Substitutions in an antibody Fv against an Enterococcus PTS IIA component

The target was the IIA component of a mannose/fructose/sorbose family PTS system from Enterococcus.

Target sequence: MNFLLISHGPMAEAAVISAEMIMGKQENVRTLSVTYDTTLESMEKAISEVYEYFGSHDLMIFCDILGGTPSNASLRFKARKPSVEVVTGFNLPVLIEAFMAKNLPAPELLEIVKIAYSKGQTILETPPAVETTETMDL

Starting Fv, numbered sequentially along each chain: VH: QVQLVQSGAEVKKPGASVKVSCKASGYTFTDSFIHWVRQAPGQGLEWMGWILILYNSTNYAQKFQGRVTMTRDTSISTAYMELSRLRSDDTAVYYCARSAYEIGFIIDNYLDYWGQGTLVTVSS VL: DIQMTQSPSSLSASVGDRVTITCRASQSVFGNLNWYQQKPGKAPKLLIYAASNLASGVPSRFSGSGSGTDFTLTISSLQPEDFATYYCQQWLQLKPTFGQGTKVEIK

Predicted structure:
Amino acid sequence: MNFLLISHGPMAEAAVISAEMIMGKQENVRTLSVTYDTTLESMEKAISEVYEYFGSHDLMIFCDILGGTPSNASLRFKARKPSVEVVTGFNLPVLIEAFMAKNLPAPELLEIVKIAYSKGQTILETPPAVETTETMDL
Amino acid sequence: QVQLVQSGAEVKKPGASVKVSCKASGYTFTDSFIHWVRQAPGQGLEWMGWILILYNSTNYAQKFQGRVTMTRDTSISTAYMELSRLRSDDTAVYYCARSAYEIGFIIDNYLDYWGQGTLVTVSS
Amino acid sequence: DIQMTQSPSSLSASVGDRVTITCRASQSVFGNLNWYQQKPGKAPKLLIYAASNLASGVPSRFSGSGSGTDFTLTISSLQPEDFATYYCQQWLQLKPTFGQGTKVEIK
Repeated sequence: MNFLLISHGPMAEAAVISAEMIMGKQENVRTLSVTYDTTLESMEKAISEVYEYFGSHDLMIFCDILGGTPSNASLRFKARKPSVEVVTGFNLPVLIEAFMAKNLPAPELLEIVKIAYSKGQTILETPPAVETTETMDL
Repeated sequence: QVQLVQSGAEVKKPGASVKVSCKASGYTFTDSFIHWVRQAPGQGLEWMGWILILYNSTNYAQKFQGRVTMTRDTSISTAYMELSRLRSDDTAVYYCARSAYEIGFIIDNYLDYWGQGTLVTVSS
Repeated sequence: DIQMTQSPSSLSASVGDRVTITCRASQSVFGNLNWYQQKPGKAPKLLIYAASNLASGVPSRFSGSGSGTDFTLTISSLQPEDFATYYCQQWLQLKPTFGQGTKVEIK
């Protein structure tokens, strides 16, 4: 599976840099940014160019929000290339999990992404009077 | 009680391949990396790579890229390391070791349990 | 790749001595540093994780400190069972590397 992240402004690029800080360089990942000059047509064209760069197969697109230019352009592209998967919303846990699981079939990978998003957002509490276990430091 | 039990010692000729097994018990095998680490006689520890059991994903040290293959069989909770085109300087004890992993990037960045080691001797 | 350099390569000390082993990374690993103990003919054993946390069952005479590039393992009062080789190991970017080891011998 190859990945394309699309965000308003530089968020997608920054998220990939952050993921690579934790897990090392990823060769199968590209990013696109929406600017004030971006149109649905120009974004769909940019998505098409990324798809061709990856050999015109095995693409999953992460968009920052539902209903914005990234998701709308990605859905227009998916209408022409139905094997492309489109997901809205991403955070660092989602990206790391997806990149770790890149060899899974698309249906399984979509399930993994949903679980990772949910688990990656945790409301932390101070420990109760019972002893707590390990922390990881990055 | 977490245990990693490795296959027995092997003697190989240069140019052959070796496949070492590592059977895990006492934990959910899919919730782990299995690392392979070797130690030549009188030398230090050398990391070879890992396999993330949950996704069958691998990462190999550059030195071993193209010669090493790490696999697993979740039905019998067993990981494998195969090293090809053996040469005399591949003579070492080969260890498997685990680190815990859970979906959502819940990870232990340390090797908490080790197998007993497998001596592989490469001699002409 | 991140290189880990241990100092000294070997040392001799008496029972009851304070022993200090250092580990230097070629770049910052933040707090992602572990220490392992290996006795002759045995597999390595996790001693310290995340720079300073003692693994389960490890005696309190062992301690770890440091962050970034410079790390220290200390044995406050050396015991006969502490005769072993000690390895540091970093795990930044999911790509572990080991130091070359420090052999601790008892006089």

All structures and binding outcomes here were predicted by computation, and none was measured.

The first mutant changed heavy-chain Ser57 to Ala and Tyr101 to His, after which the predicted affinity was higher. In CDR-H2, Ala57 lacked the hydroxyl that had hydrogen bonded to the backbone of target Met100. In CDR-H3, His101 kept the hydrogen bond to target Glu97 but not the tyrosine's packing against it. The pose shifted and more packing was lost elsewhere, so the contacts did not explain the gain. This mutant became the current lead.

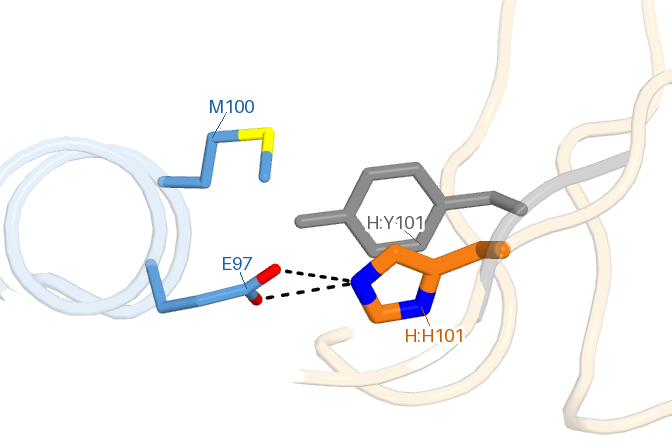
Heavy-chain Tyr101 to His beside target Glu97 and Met100, with the old side chain gray, the new one orange and target residues blue. Dashes in these pictures mark polar contacts in a single prediction; some don't hold up in repeat predictions, and the text doesn't count them.

The mutant bearing heavy-chain Phe33 to Val and Tyr55 to Val was predicted to fall far short of the current lead. Phe33 had only grazed target Met100, but Tyr55 had hydrogen bonded to target Glu97 while lying against Met100, Ala101, Leu104 and Ile112. Valine has neither that reach nor a hydroxyl, making position 55 the likelier cause, although the mutant could not be placed reliably on the target.

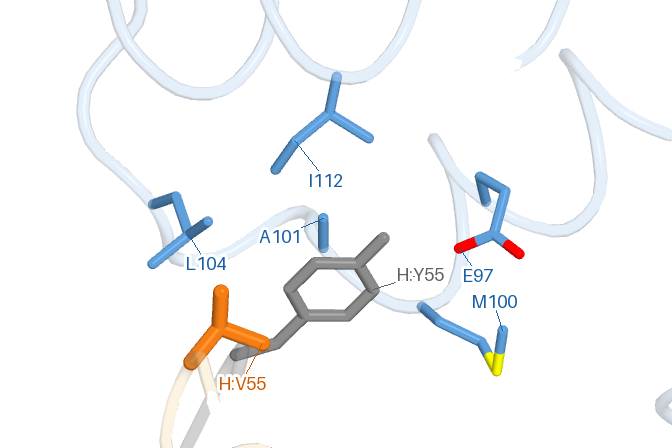
Heavy-chain Tyr55 to Val, overlaid on the earlier pose, with target Glu97, Met100, Ala101, Leu104 and Ile112.

Combining heavy-chain His101 to Tyr and Asn109 to Gln with light-chain Phe30 to Gly was computed to be unfavorable for binding. Tyr101 still bonded to target Glu97, and neither residue at 109 made steady contact. Gly30 gave up the ring that had rested on target Met21, a plausible cost, and heavy-chain Ile103 lost its packing on target Ile112. Contacts gained elsewhere apparently did not compensate.

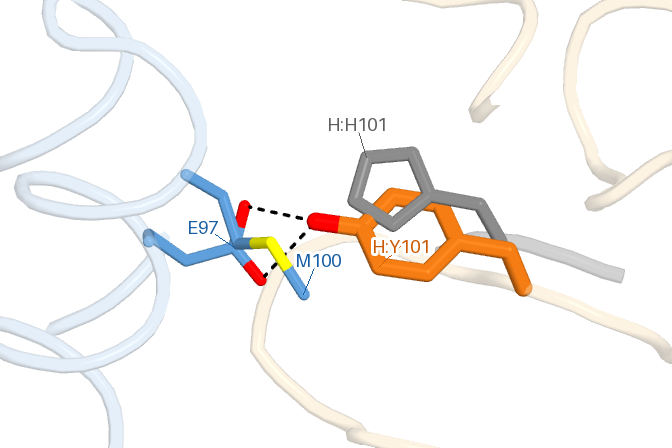
Heavy-chain His101 to Tyr, with target Glu97 and Met100.

After heavy-chain Ile106, Ile107 and Asn109 were each changed to Phe, the modelled affinity rose. Phe106 packed against target Ile22, which isoleucine had only brushed, while positions 107 and 109 made no steady contact before or after. Better coverage of a hydrophobic side chain may have helped, as may a reshaped CDR-H3, but no substitution was isolated. All three were carried forward.

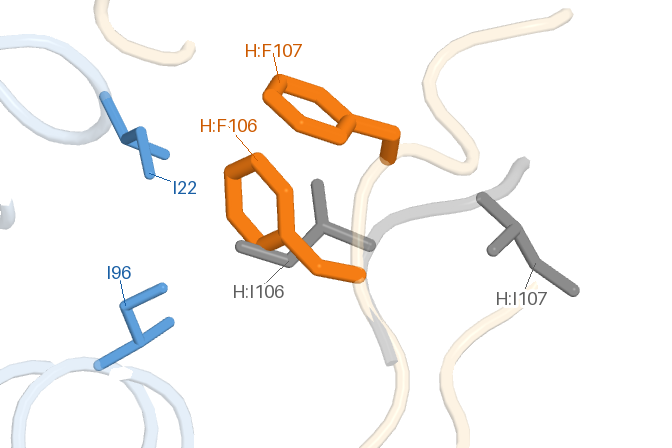
Heavy-chain Ile106 to Phe and Ile107 to Phe near target Ile22 and Ile96, with the old binder overlaid on the new pose.

The mutant with heavy-chain Tyr55 to Ser and His101 to Tyr underperformed the current lead in the predictions. The short Ser55 lost the bond to target Glu97 and scarcely reached Leu104 and Ile112. Tyr101 both bonded to and packed against target Glu97, so the uncovered patch beneath position 55 seemed the more likely problem.

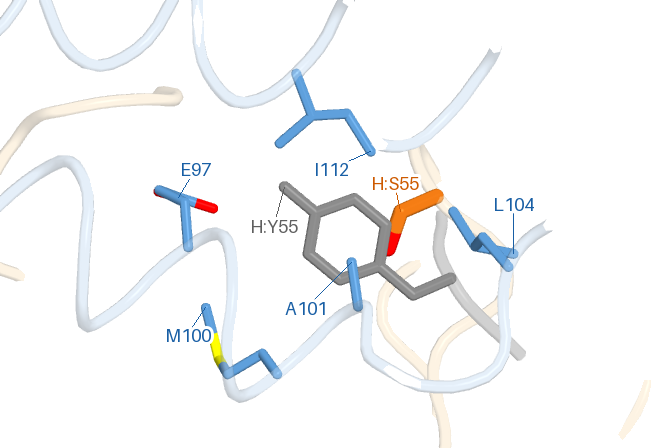
Heavy-chain Tyr55 to Ser, with target Glu97, Met100, Ala101, Leu104 and Ile112.

Pairing heavy-chain Tyr55 to Ser with Asp108 to Tyr was strongly unfavorable for predicted binding. This time Ser55 bonded to the backbone of target Met100 and touched Ala101 and Leu104, but the tyrosine's contacts with target Glu97 and Ile112 were gone. Position 108 had no steady contact in either form, leaving the larger drop unexplained.

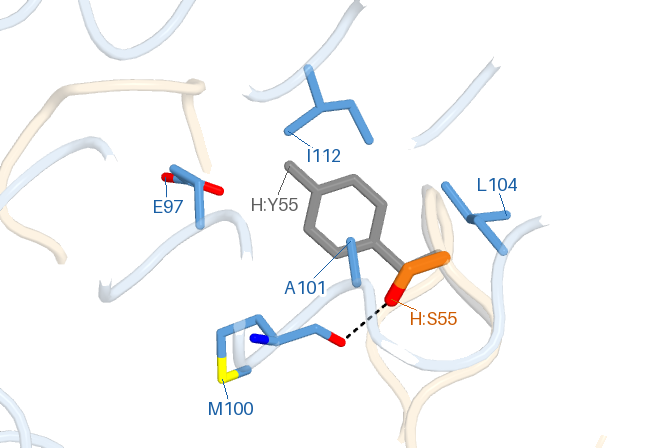
Heavy-chain Tyr55 to Ser beside target Glu97, Met100, Ala101, Leu104 and Ile112.

After light-chain Tyr49 to Ile and Gln93 to Leu, the expected affinity was about the same. Framework position 49 did not engage the target. Gln93 had made a backbone-to-backbone hydrogen bond with target Ile22 and packed against Met23 and Gly24, whereas Leu93 only skimmed that stretch in a shifted pose. Those contacts therefore looked dispensable here, and the current lead was kept.

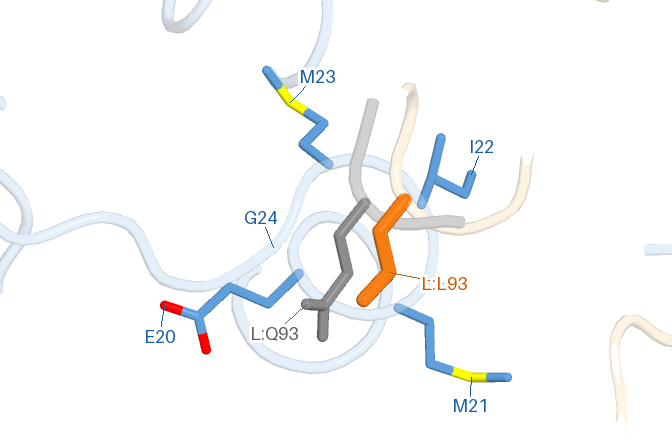
Light-chain Gln93 to Leu along target Glu20 through Gly24.

The mutant carrying heavy-chain Tyr55 to Trp and Phe106 to Leu, plus light-chain Ser56 to Met, was predicted to trail the current lead. Trp55 kept the bond to target Glu97 and lay on Ile112 and Ile115, but left Met100, Ala101 and Leu104. Leu106 still covered target Ile22, and Met56 lost only a faint touch on target Asp137. The pose moved, perhaps to fit the bulkier indole, and heavy-chain Gly104 lost its backbone bond to target Glu97.

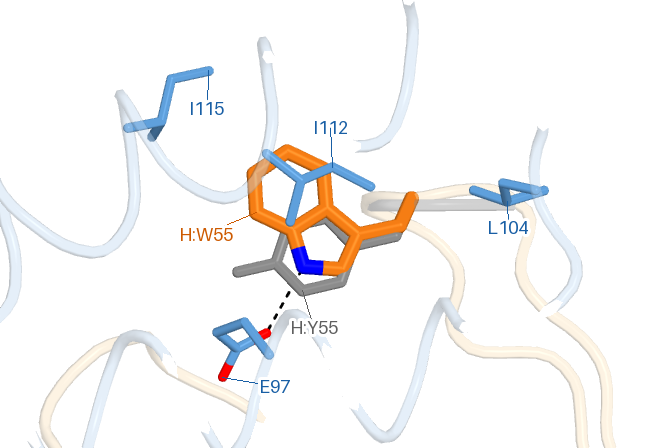
Heavy-chain Tyr55 to Trp near target Glu97, Leu104, Ile112 and Ile115, with the old binder overlaid on the new pose.

Heavy-chain Tyr113 to Trp with light-chain Tyr49 to Leu was roughly neutral for computed binding. Neither position held a steady contact with the target before or after, which probably accounted for the tolerance. Neither substitution was retained.

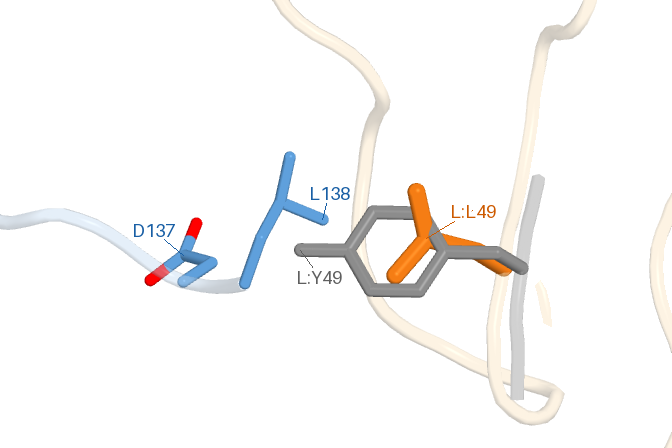
Light-chain Tyr49 to Leu, with target Asp137 and Leu138.

After heavy-chain His101 to Tyr and light-chain Leu92 to Gln, the predicted affinity was lower. Tyr101 preserved the bond to target Glu97, and Gln92 added one to the backbone of target Met21, so the contacts offered no clear reason. Every return to Tyr101 had now accompanied a decline, suggesting that the smaller histidine fitted better, though it was never tested alone.

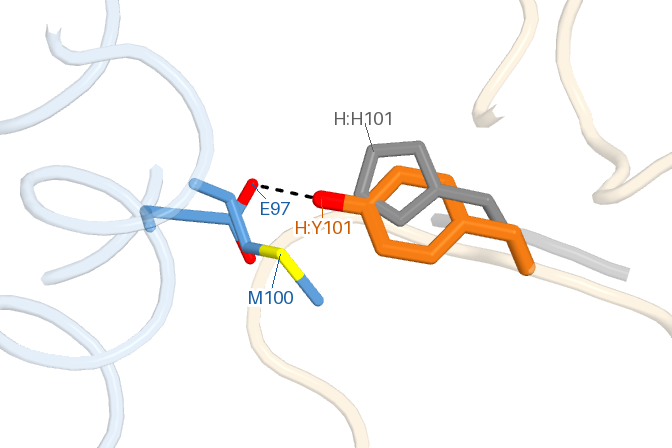
Heavy-chain His101 to Tyr beside target Glu97 and Met100.

The mutant with heavy-chain Leu52 to Tyr and light-chain Phe30 to Trp and Gln93 to Ala did worse than the current lead in the modelling. Tyr52 largely lost leucine's packing on target Met100, Trp30 stayed on target Met21, and Ala93 only grazed target Met21 through Gly24. Since leucine at 93 had been tolerated with similarly faint contacts, the looser fit at 52 was a reasonable suspect.

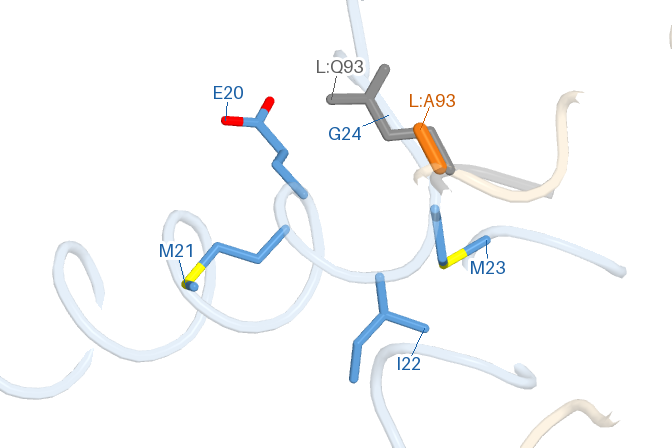
Light-chain Gln93 to Ala along target Glu20 through Gly24.

Heavy-chain Ile103 to Leu with Phe107 to Ile was predicted to be about neutral for binding. Leu103 kept the packing against target Glu97, Ile115 and Ala116 and also reached Ile112, while Ile107 lightly touched target Ile96 and Met100. Position 103 seemed to accept either aliphatic shape, and the current lead stood.

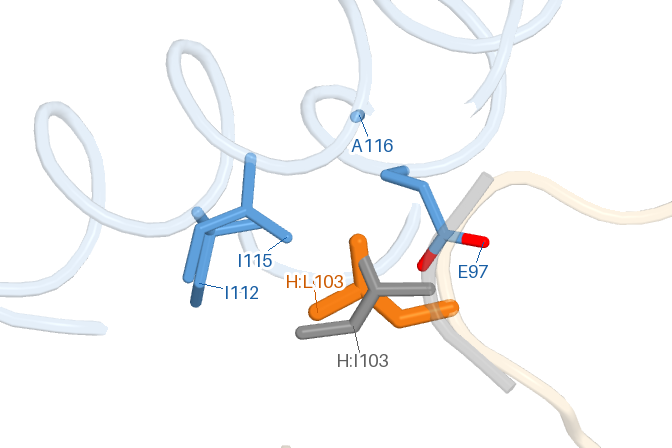
Heavy-chain Ile103 to Leu, with target Glu97, Ile112, Ile115 and Ala116.

After heavy-chain Tyr55 to His, Ala57 to Ser and Tyr113 to Phe, the computed affinity fell. His55 kept most of tyrosine's contacts but missed target Leu104, Ser57 regained its bond to the backbone of target Met100, and position 113 stayed out of contact. As with Trp55, heavy-chain Gly104 lost its bond to target Glu97, which may have contributed.

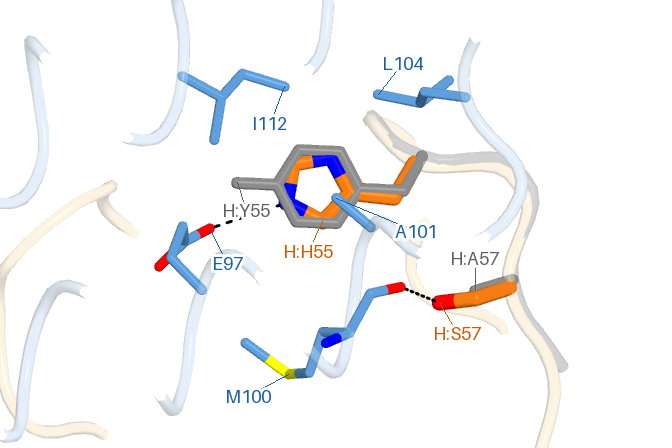
Heavy-chain Tyr55 to His and Ala57 to Ser, with target Glu97, Met100, Ala101, Leu104 and Ile112.

The mutant bearing heavy-chain Phe106 to Met and light-chain Phe30 to Ile was predicted to outperform the current lead. Met106 remained on target Ile22, while Ile30 only brushed target Met21. The new contacts arose elsewhere: heavy-chain Trp50 and Phe107 packed against target Met100 and Glu97 respectively, and light-chain Gln93 bonded to the backbone of target Glu20. Replacing two rigid rings may have let neighboring residues settle closer. Both substitutions joined the current lead.

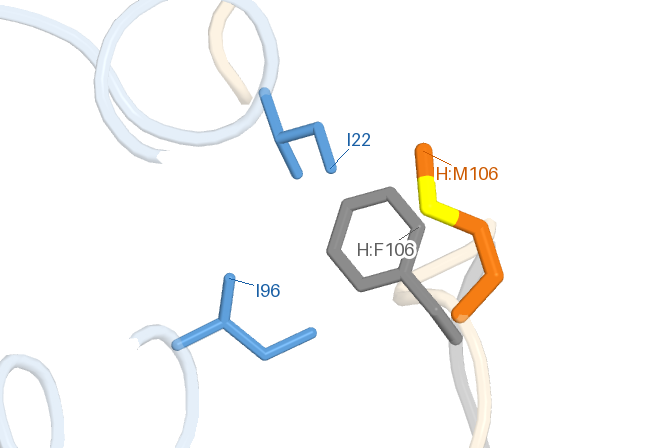
Heavy-chain Phe106 to Met, with target Ile22 and Ile96.

Heavy-chain Leu52 to Phe with Tyr55 to Asp was unfavorable for modelled binding. Phe52 still lay against target Met100. Asp55 found hydrogen bonds to the backbone of target Lys102 and Asn103 but abandoned Glu97, Met100 and Ile112. A short, negatively charged side chain was probably a poor match for a hydrophobic patch bordered by a glutamate.

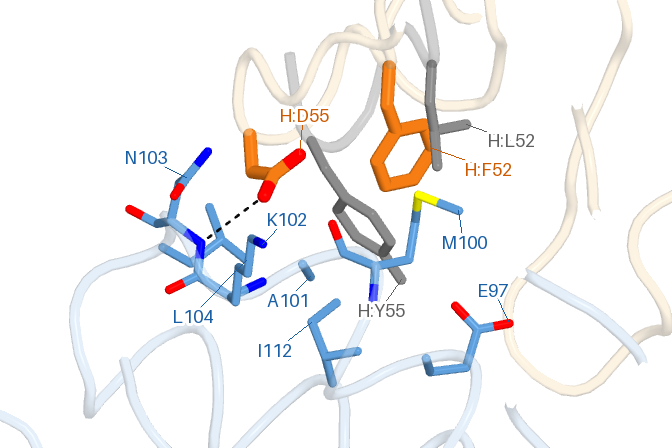
Heavy-chain Tyr55 to Asp and Leu52 to Phe, with target Glu97, Met100 through Leu104, and Ile112.

After heavy-chain Ile103 to Trp and Phe107 to His, the expected affinity was lower. Both new residues hydrogen bonded to target Glu97, but heavy-chain Gly104 lost its own bond to it. Trp103 traded target Ala116 for Lys119, and His107 gave up phenylalanine's packing on target Ile96, Glu97 and Met100. The new polar contacts apparently could not repay those losses.

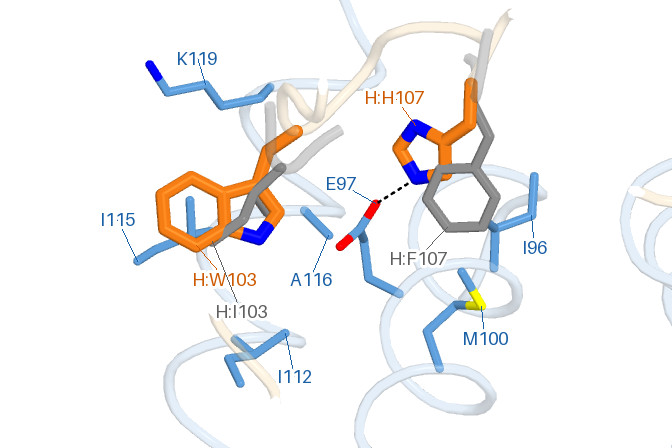
Heavy-chain Ile103 to Trp and Phe107 to His, with target Ile96, Glu97, Met100, Ile115, Ala116 and Lys119.

The best design overall carried heavy-chain Ala57, His101, Met106, Phe107 and Phe109 with light-chain Ile30. It was predicted to bind far better than the starting Fv, and its interface was modelled with confidence.

Final sequence: VH: QVQLVQSGAEVKKPGASVKVSCKASGYTFTDSFIHWVRQAPGQGLEWMGWILILYNATNYAQKFQGRVTMTRDTSISTAYMELSRLRSDDTAVYYCARSAHEIGFMFDFYLDYWGQGTLVTVSS VL: DIQMTQSPSSLSASVGDRVTITCRASQSVIGNLNWYQQKPGKAPKLLIYAASNLASGVPSRFSGSGSGTDFTLTISSLQPEDFATYYCQQWLQLKPTFGQGTKVEIK

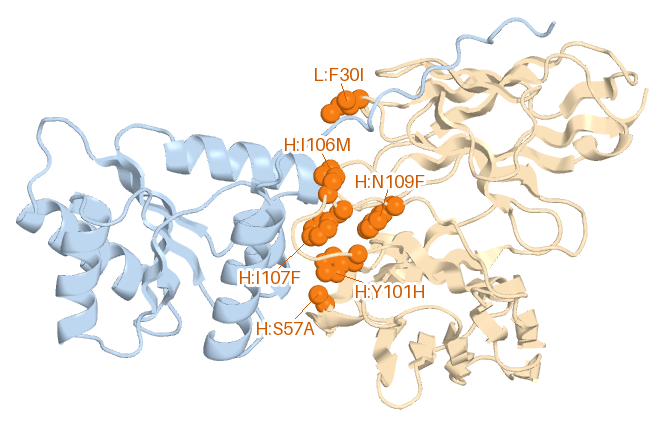
The whole final complex, with the target pale blue, the binder pale orange and side chains that differ from the start as orange spheres.

Taken together, the predictions favored a binder that offered hydrogen bonds to target Glu97 while covering the hydrophobic surface around it. Heavy-chain Tyr55 did both, and every mutant that replaced it, whether with Val, Ser, Trp, His or Asp, fared worse, although always alongside other substitutions. Heavy-chain His101 and the Gly104 backbone supplied the other bonds to that glutamate.

Around this center, the favored heavy chain had Trp50 and Leu52 on target Met100, a medium aliphatic residue at 103 against target Ile115 and Ala116, a hydrophobic residue such as Met106 on target Ile22, and Phe107 over target Ile96, Glu97 and Met100. Light-chain Gln93 and Leu94 lay along target Glu20 through Gly24, with some latitude at 93. The predictions argued against small, acidic or oversized residues at heavy-chain 55, a return to tyrosine at 101, and substitutions that disturbed Gly104 or bought extra hydrogen bonds at the expense of hydrophobic packing.